Side-Chain Replacements in a Nanobody Against an Aminoacyl-tRNA Hydrolase

The surface that this nanobody covers is formed by helices and an adjoining strand of an aminoacyl-tRNA hydrolase from the Terrabacteria group. It mixes hydrophobic side chains with polar and acidic ones, and the strand offers backbone groups for hydrogen bonding. All structures and outcomes here are computed, and none rests on a binding measurement.

Target: MYAYVLVRTDISLAQQIVQVGHACLEAGRWFVWPDTPCNLVVLSVANVSDLQAAIERIQLAEVRIALFYEPDHQLGLTAACTEPISGAFRRLFRRFPLWNTDGASSARGPPHPVFS

Starting nanobody: QVQLVESGGGLVQAGGSLRLSCAASESLSSIFSMGWFRQAPGPEREFVATIFWDTGDTYYRNSVKGRFTISRDNAKNTVYLQMNNMKPEDTAVYYCAALAIEGGRGSVLPRYWGQGTQVTVSS

Backbone model:
């Protein structure tokens, strides 16, 4: 069984860690978890628009997802975590890059030239 | 007790236009997205378009891009679907749908459905 977390990478790295935690706690509150440890996969989305589109797509595939809205610093919707899934439903998540400190924010190239 | 009320369905000739509207009851306190699905004679309800309430971003089924436009009126909790250059394959019952935000900061997204409105495109 796998639970997938989507977290925005346009917030500070420290916030990304906190928001993943919040999304997991919400998924733990709302969903039934397996007796054995569930695998947790953390995925990156670039911004709130991409996160919203991903959530809609996941819901269309009939996978339940718990959201977290962060009121502090006007961050809003920051992360989401699915119910535990298996099998063919896991294909929904192959399009998202794995979260990591080296690749999630920097490996995609620089921002537009105005600030480079 | 969330209610979605569609209107604007009917008969239109191919190449014509029609505008659907859907109002959500005030009991729906927070909206993640509202949008439209359709069901032709046959088994399955297919996605048409959605608008995200926070950002105003839109998302469309490929076959309707450039012909259909979804929009909203936040003050009225209402979504609209402008359907232009309509084709016989657009004939279906159109359902309004809303993903609600329930449970405060940590939420799951229950989906609510309207009763549907018939759209018929004649050649």
């Amino acid at each position: 069984m796998y639970a997938y977390v989507l977290v925005r990478t346009d917030i500070s790295l420290a916030q990304q860690i906190v928001q993943v935690g919040h999304a997991c706690l919400e998924a733990g509150r709302w969903f039934v978890w397996p007796d054995t440890p569930c695998n947790l996969v953390v995925l990156s989305v670039a911004n709130v628009s991409d996160l919203q589109a991903a959530i809609e797509r996941i819901q269309l595939a009939e996978v339940r997802i718990a959201l977290f809205y962060e009121p502090d610093h006007q961050l809003g919707l920051t992360a989401a975590c699915t119910e535990p899934i298996s099998g063919a439903f896991r294909r929904l998540f192959r399009r998202f890059p794995l979260w990591n400190t080296d690749g999630a924010s920097s490996a995609r190239g620089p921002p537009h030239p105005v600030f480079s | 007790q969330v209610q979605l009320v569609e209107s604007g369905g009917g008969l239109v000739q191919a190449g014509g236009s029609l505008r659907l509207s859907c109002a959500a009851s005030e009991s729906l306190s927070s909206i993640f997205s509202m949008g439209w699905f359709r069901q032709a004679p046959g088994p399955e309800r297919e996605f048409v378009a959605t608008i995200f309430w926070d950002t105003g971003d839109t998302y469309y089924r490929n076959s309707v891009k450039g012909r259909f436009t979804i929009s909203r009126d936040n003050a009225k909790n209402t979504v609209y679907l402008q359907m232009n250059n309509m084709k016989p394959e657009d004939t279906a019952v159109y359902y309004c749908a809303a993903l609600a935000i329930e449970g405060g900061r940590g939420s799951v997204l229950p989906r609510y459905w309207g009763q549907g409105t018939q759209v018929t495109v004649s050649s």

Numbering is sequential along each chain rather than by an antibody scheme. Replacements are always in the binder, and each mutant is built from and compared with the baseline, the best design so far.

1. The first mutant has leucine in place of Phe32 and alanine in place of Arg105. In CDR1, Phe32 lies against the target's Gln52, Ile55 and Leu67. In CDR3, Arg105 touches the target's Phe68 and Pro71 and forms a backbone hydrogen bond with Tyr69. The pair is computed to be strongly unfavorable. No reliable complex emerges, and the two effects cannot be separated.

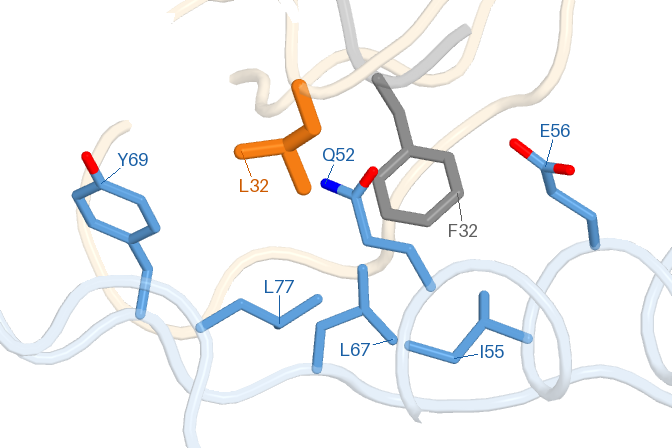
Leucine in place of Phe32 near Gln52, Ile55 and Leu67, with the old side chain gray, the new one orange and target residues blue. In every panel, a dashed line is a polar contact in that particular model; only those that persist from model to model count as bonds in the text.

2. Lysine in place of Arg105 keeps a long, positive side chain beside the target's Phe68 and Pro71. The mutant is about level by the score, and the baseline stands. Lysine retains the Phe68 contact and the backbone bond but loses Pro71, suggesting that arginine's guanidinium group adds little.

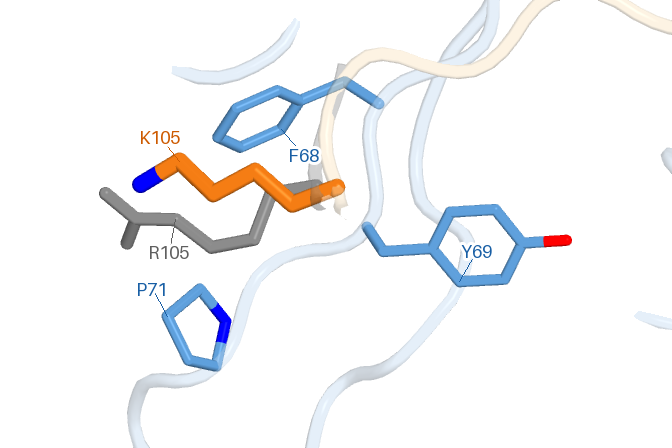
Lysine in place of Arg105, with target Phe68, Tyr69 and Pro71.

3. Glycine in place of Arg105 removes that side chain altogether. This mutant is superior by the score and becomes the baseline. Gly105 only grazes the target's Leu67, and the backbone bond to Leu67 passes from binder Ser107 to Gly106. Ser107 now meets the target's Trp30, while some contacts with Phe31 and Leu60 lapse. Glycine's flexibility may let CDR3 settle more comfortably.

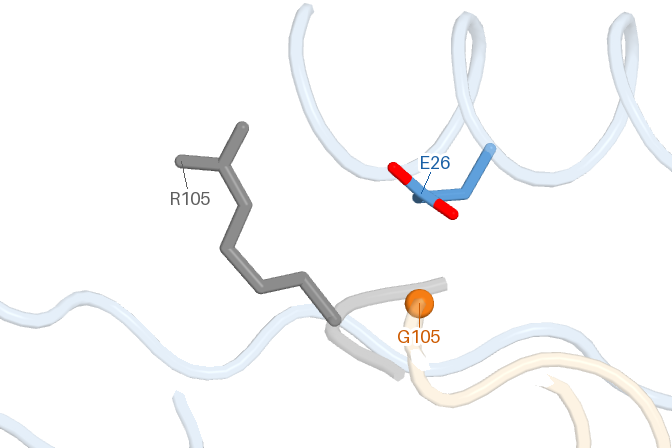
Glycine in place of Arg105 near target Glu26, with the old binder laid onto the new pose.

4. Next comes alanine in place of Pro110, a CDR3 residue with no lasting target contact. The replacement is computed to be favorable and is carried forward. Alanine makes no steady contact either, but binder Ser107 regains the backbone bond to Leu67 and leans on the target's Glu26, while binder Leu109 meets Gln59. Removing proline's backbone constraint probably helps these neighbors find their positions.

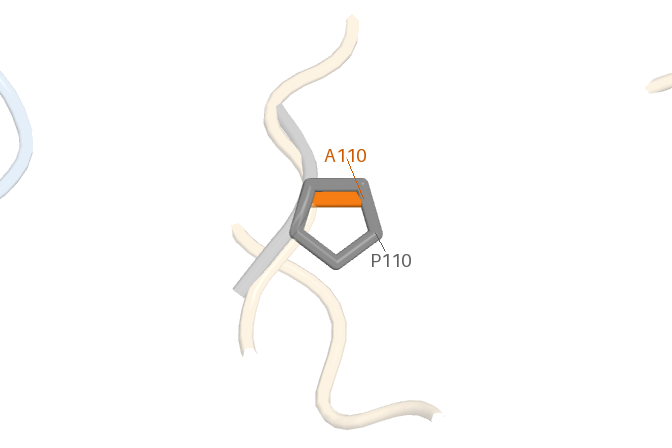
Alanine in place of Pro110, with no target residue close enough to draw.

5. Isoleucine in place of Phe32 exchanges a ring for a branched chain against the target's Gln52, Ile55, Leu67 and now Leu77. The result is far inferior by the score, with no dependable pose. Hydrophobicity alone seems insufficient, and the site may need a broad, flat ring.

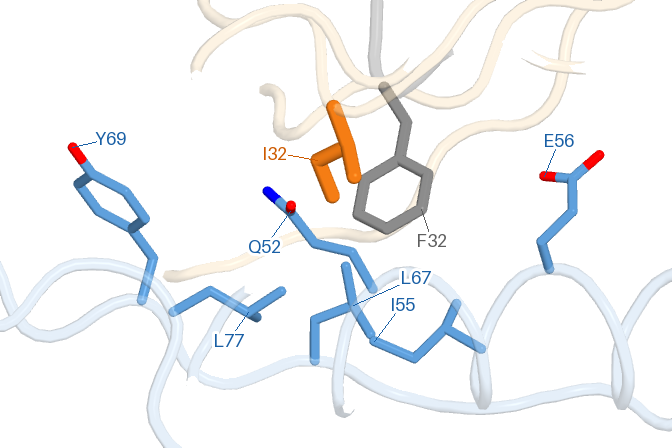
Isoleucine in place of Phe32, with target Gln52, Ile55, Leu67 and Leu77.

6. This mutant carries leucine in place of both Ile101 and Ser107 in CDR3. Ile101 rests on the target's Tyr69, while Ser107 hydrogen-bonds to Glu26, Trp30 and the Leu67 backbone. The combination is computed to be unfavorable. Leu101 leaves Tyr69, and Leu107 keeps the backbone bond but cannot make serine's other hydrogen bonds. Either loss could be responsible, and a new salt bridge from binder Glu102 to target Arg64 does not compensate.

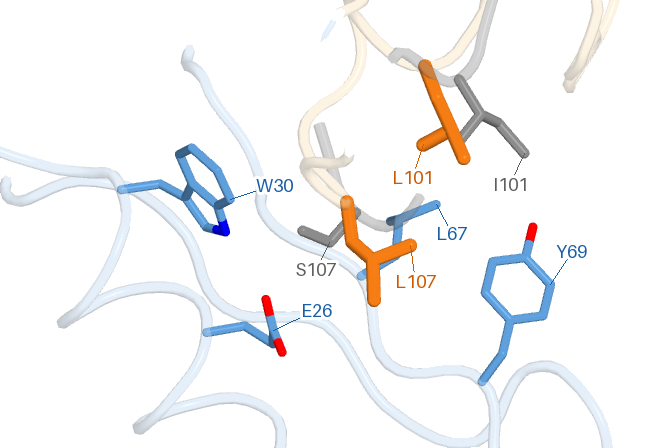
Leucine in place of Ile101 and Ser107, with target Glu26, Trp30, Leu67 and Tyr69.

7. Asparagine in place of Tyr59 in CDR2 is paired with arginine in place of Gly103 in CDR3. The tyrosine hydrogen-bonds to the target's Arg57, and the glycine brushes Trp30. By the score the mutant is superior, so both replacements enter the baseline. Neither new residue holds a steady contact. Binder Leu109 gains a backbone bond to the target's Ile65 and binder Val108 reaches Phe31, although contacts with Ala53 and Tyr69 and the Ser107 bond to Trp30 disappear. The benefit appears indirect and cannot be assigned to either replacement.

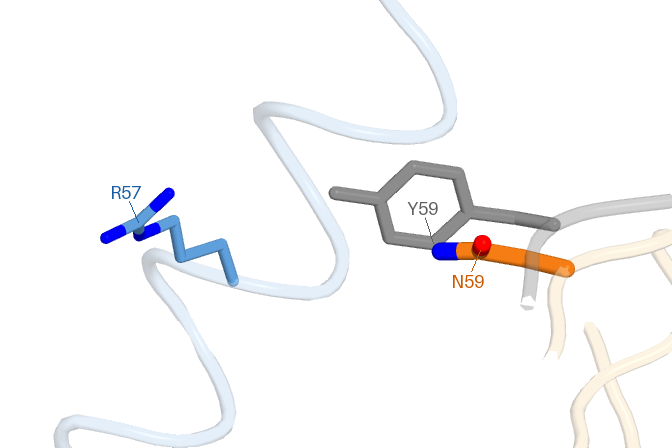
Asparagine in place of Tyr59, with target Arg57.

8. Phenylalanine in place of Ser107 puts a ring where serine hydrogen-bonds to the target's Glu26 and the Leu67 backbone. It is computed to be very unfavorable. The ring touches both residues but bonds to neither, and the backbone bond between binder Leu109 and target Ile65 also breaks. Its bulk probably pries the loop from the strand.

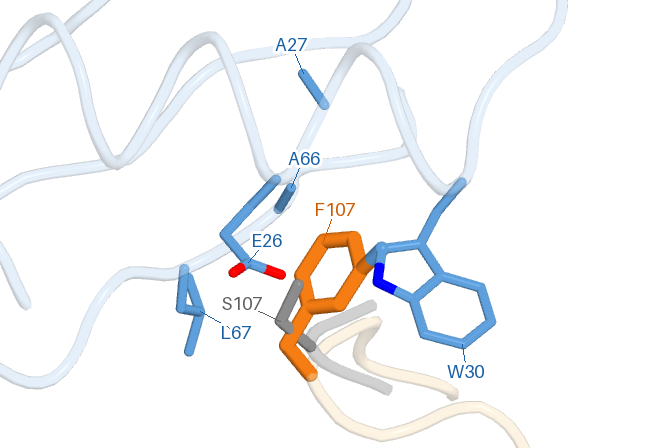
Phenylalanine in place of Ser107, with target Glu26, Trp30 and Leu67.

9. In CDR2, threonine in place of Asp57 alters a residue that hydrogen-bonds to the target's Ser49. The mutant is inferior by the score. Threonine scarcely reaches Ser49, so the carboxylate appears to be the better partner for that hydroxyl.

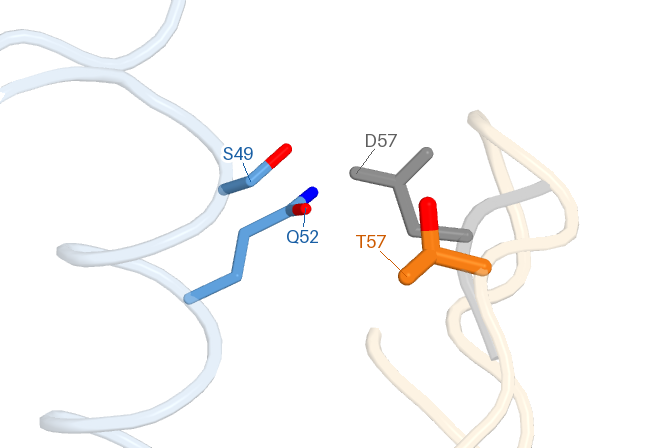
Threonine in place of Asp57, with target Ser49 and Gln52.

10. Isoleucine in place of Val108 accompanies arginine in place of Ala110. Valine sits against the target's Trp30 and Phe31, while alanine lightly touches Gln59. Together they are computed to be unfavorable. Ile108 adds a contact with the target's Ala66, Arg110 finds no steady partner, and the backbone bond to Ile65 is lost. Either larger side chain might displace the intervening Leu109.

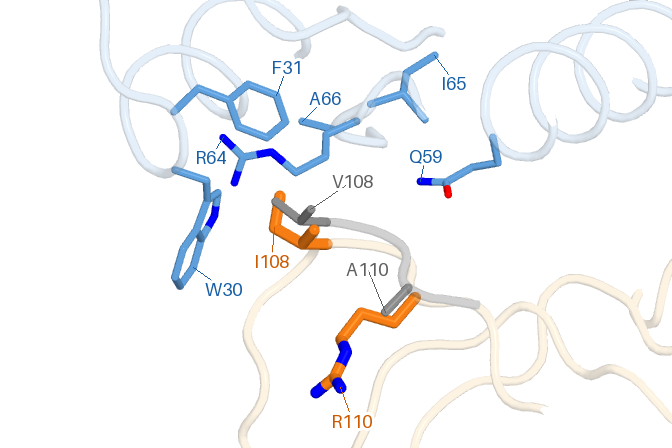
Isoleucine in place of Val108 and arginine in place of Ala110, with target Trp30, Phe31, Gln59 and Ile65.

11. Here the binder has tyrosine in place of Phe52 in CDR2 and arginine in place of Leu99 in CDR3. Both original residues press on the target's Glu56, with Phe52 also covering Gln52 and Leu99 covering Gln59. The score marks the mutant as greatly inferior. No trustworthy pose forms, and either added polar group could be disturbing the packing along this helix.

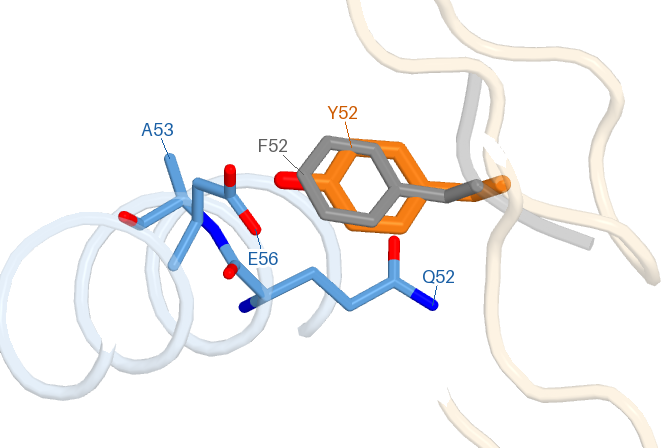
Tyrosine in place of Phe52, with target Gln52, Ala53 and Glu56.

12. Arginine in place of Ser33 in CDR1 comes with tyrosine in place of Ser107. The serines hydrogen-bond to the target's Glu56 and Glu26, respectively. This pairing is computed to be highly unfavorable and yields no convincing complex. Crowding at 107 would agree with mutant 8, but the arginine's share is unknown.

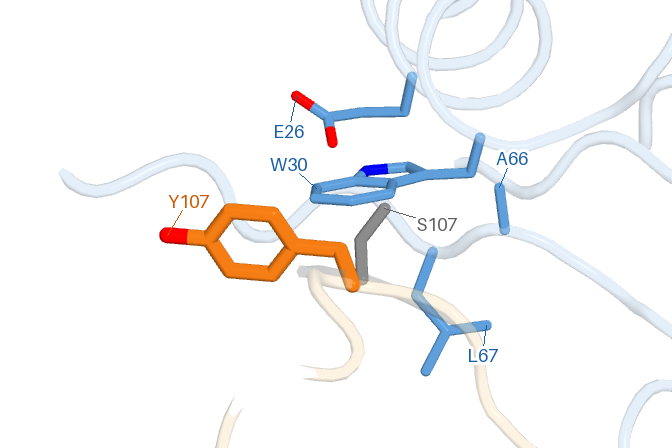
Tyrosine in place of Ser107, with target Glu26, Trp30 and Leu67.

13. Arginine in place of Phe32 brings a charge to the site lined by the target's Gln52, Ile55, Leu67 and Leu77. The mutant is markedly inferior by the score, and its placement is unreliable. Burying a charge among mostly hydrophobic side chains is likely to be costly.

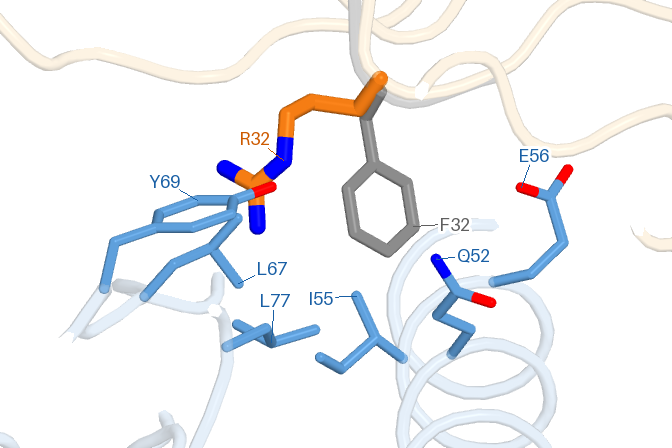
Arginine in place of Phe32, laid onto the earlier design's pose, with target Gln52, Ile55, Leu67 and Leu77.

14. Lysine in place of Leu99 sets a positive charge where leucine packs against the target's Glu56 and Gln59. The computed effect is strongly unfavorable, with no credible pose. Despite the nearby acid, this position seems to need nonpolar packing, which also fits the arginine result in mutant 11.

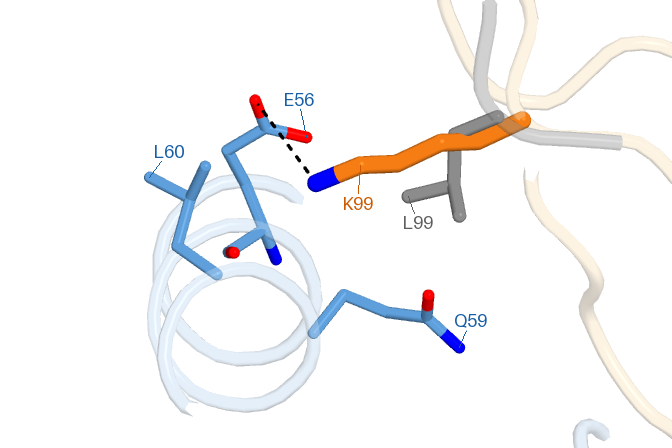
Lysine in place of Leu99, with target Glu56, Gln59 and Leu60.

15. Methionine in place of Phe32 offers a flexible hydrophobic chain to the target's Gln52, Ile55, Leu67 and Leu77. It proves far inferior by the score. Methionine touches Gln52, Ile55 and Glu56 but misses both leucines, and binder Ser33 and Arg111 lose their bonds to Glu56. The ring apparently fills this site and steadies the surrounding polar contacts.

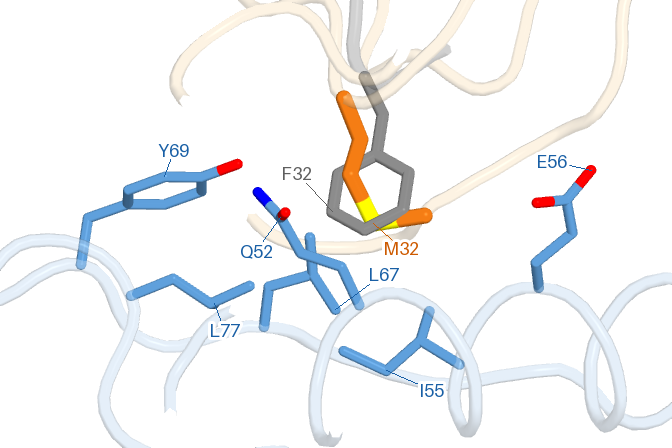
Methionine in place of Phe32, with target Ile55, Glu56, Leu67 and Leu77.

16. Tyrosine in place of Phe52, now alone, adds a hydroxyl to the ring lying on the target's Gln52 and Glu56. The replacement is computed to be very unfavorable. Both contacts persist, though binder Phe32 loses the target's Leu77. The hydroxyl may shift the binder, but the contacts do not explain so large a penalty.

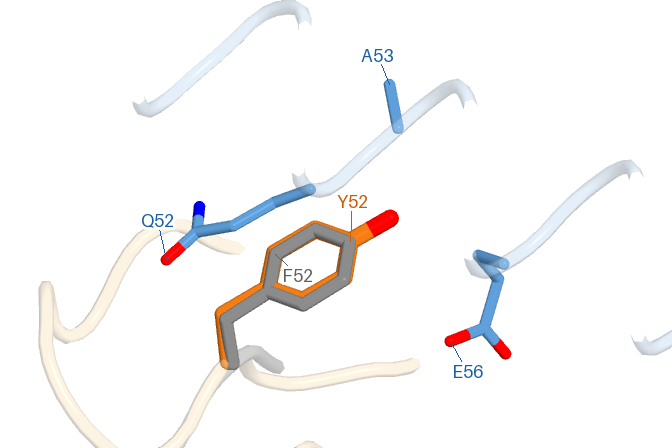
Tyrosine in place of Phe52, with target Gln52, Ala53 and Glu56.

17. Aspartate in place of Gly106 is combined with alanine in place of Leu109. Glycine skims the target's Trp30, while leucine packs against Ile65 and Leu67 and bonds to the Ile65 backbone. By the score this mutant is much inferior, and no reliable complex is found. Lost hydrophobic bulk and a less flexible, more acidic loop are both plausible causes.

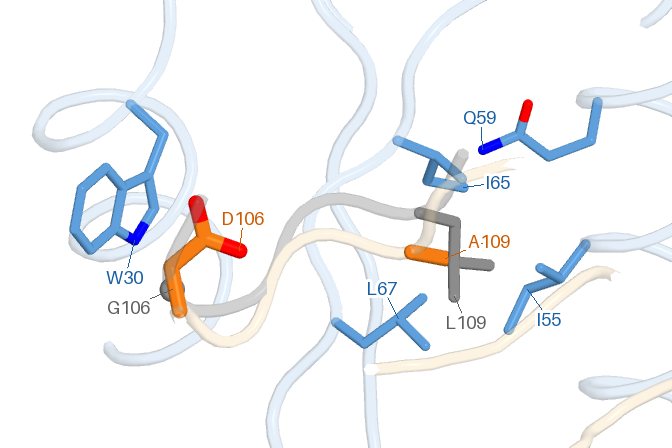
Alanine in place of Leu109 and aspartate in place of Gly106, with target Trp30, Ile65 and Leu67.

18. This mutant has lysine in place of Glu102, which grazes the target's Arg64, and arginine in place of Leu109, which covers Ile65 and Leu67. It is computed to be severely unfavorable, leaving the pose uncertain. Arginine probably suits the hydrophobic patch poorly, though lysine might also be repelled by Arg64.

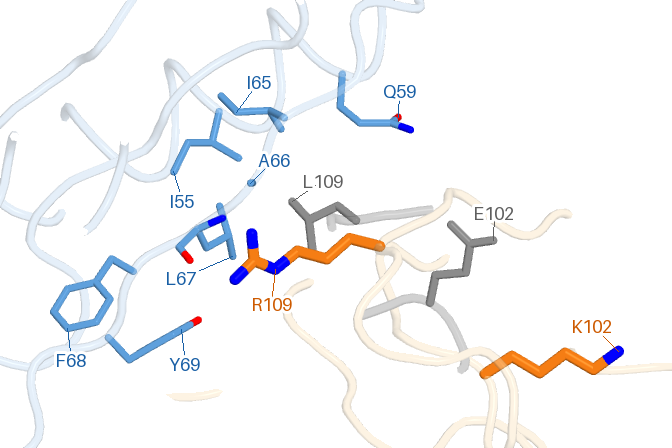
Lysine in place of Glu102 and arginine in place of Leu109, laid onto the earlier design's pose, with target Ile55, Ile65 and Leu67.

19. Valine in place of Leu109 shortens the side chain against the target's Ile65 and Leu67 by one carbon. The mutant is far inferior by the score. The backbone bond and the Leu67 contact survive, but packing against Ile65 does not. Leucine's reach thus appears important, consistent with mutants 17 and 18.

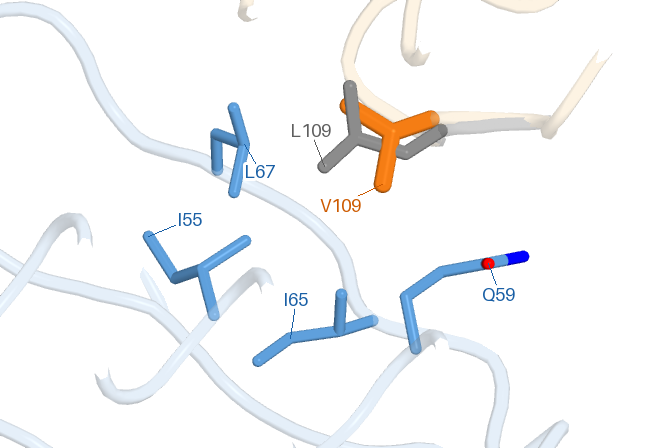
Valine in place of Leu109, with target Ile55, Ile65 and Leu67.

The best design overall is mutant 7, which is far superior to the start by the score and has a confidently predicted interface. It carries asparagine in place of Tyr59, arginine in place of Gly103, glycine in place of Arg105 and alanine in place of Pro110.

Final nanobody: QVQLVESGGGLVQAGGSLRLSCAASESLSSIFSMGWFRQAPGPEREFVATIFWDTGDTNYRNSVKGRFTISRDNAKNTVYLQMNNMKPEDTAVYYCAALAIERGGGSVLARYWGQGTQVTVSS

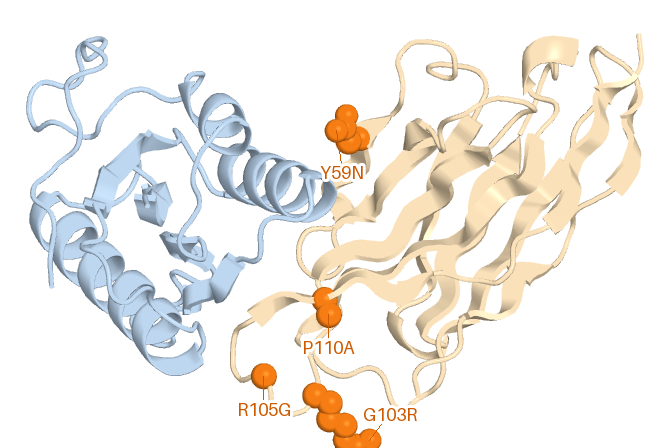
The final complex, with the target pale blue, the binder pale orange and side chains that differ from the start as orange spheres.

The predictions favor a binder with closely fitted hydrophobic side chains: Phe32 against the target's Ile55, Leu67 and Leu77, Leu109 against Ile65 and Leu67, and Phe52 and Leu99 along the helix bearing Glu56. Binder Val108 covers the target's Trp30 and Phe31, and framework Phe37 covers Leu60.

Around this core, they favor short polar residues, with binder Ser107 bonding to the target's Glu26 and binder Asp57 to Ser49. Binder Ser33 and Arg111 engage the target's Glu56, and the backbone at 107 and 109 pairs with the target strand. Glycine at 105 and alanine at 110 seem to help CDR3 adopt this arrangement, although none of the retained replacements makes a steady contact itself.

The predictions argue against positive charge at binder positions 32 and 99, bulk at 107, a hydroxyl on the ring at 52, and even conservative hydrophobic substitutes for Phe32 or Leu109.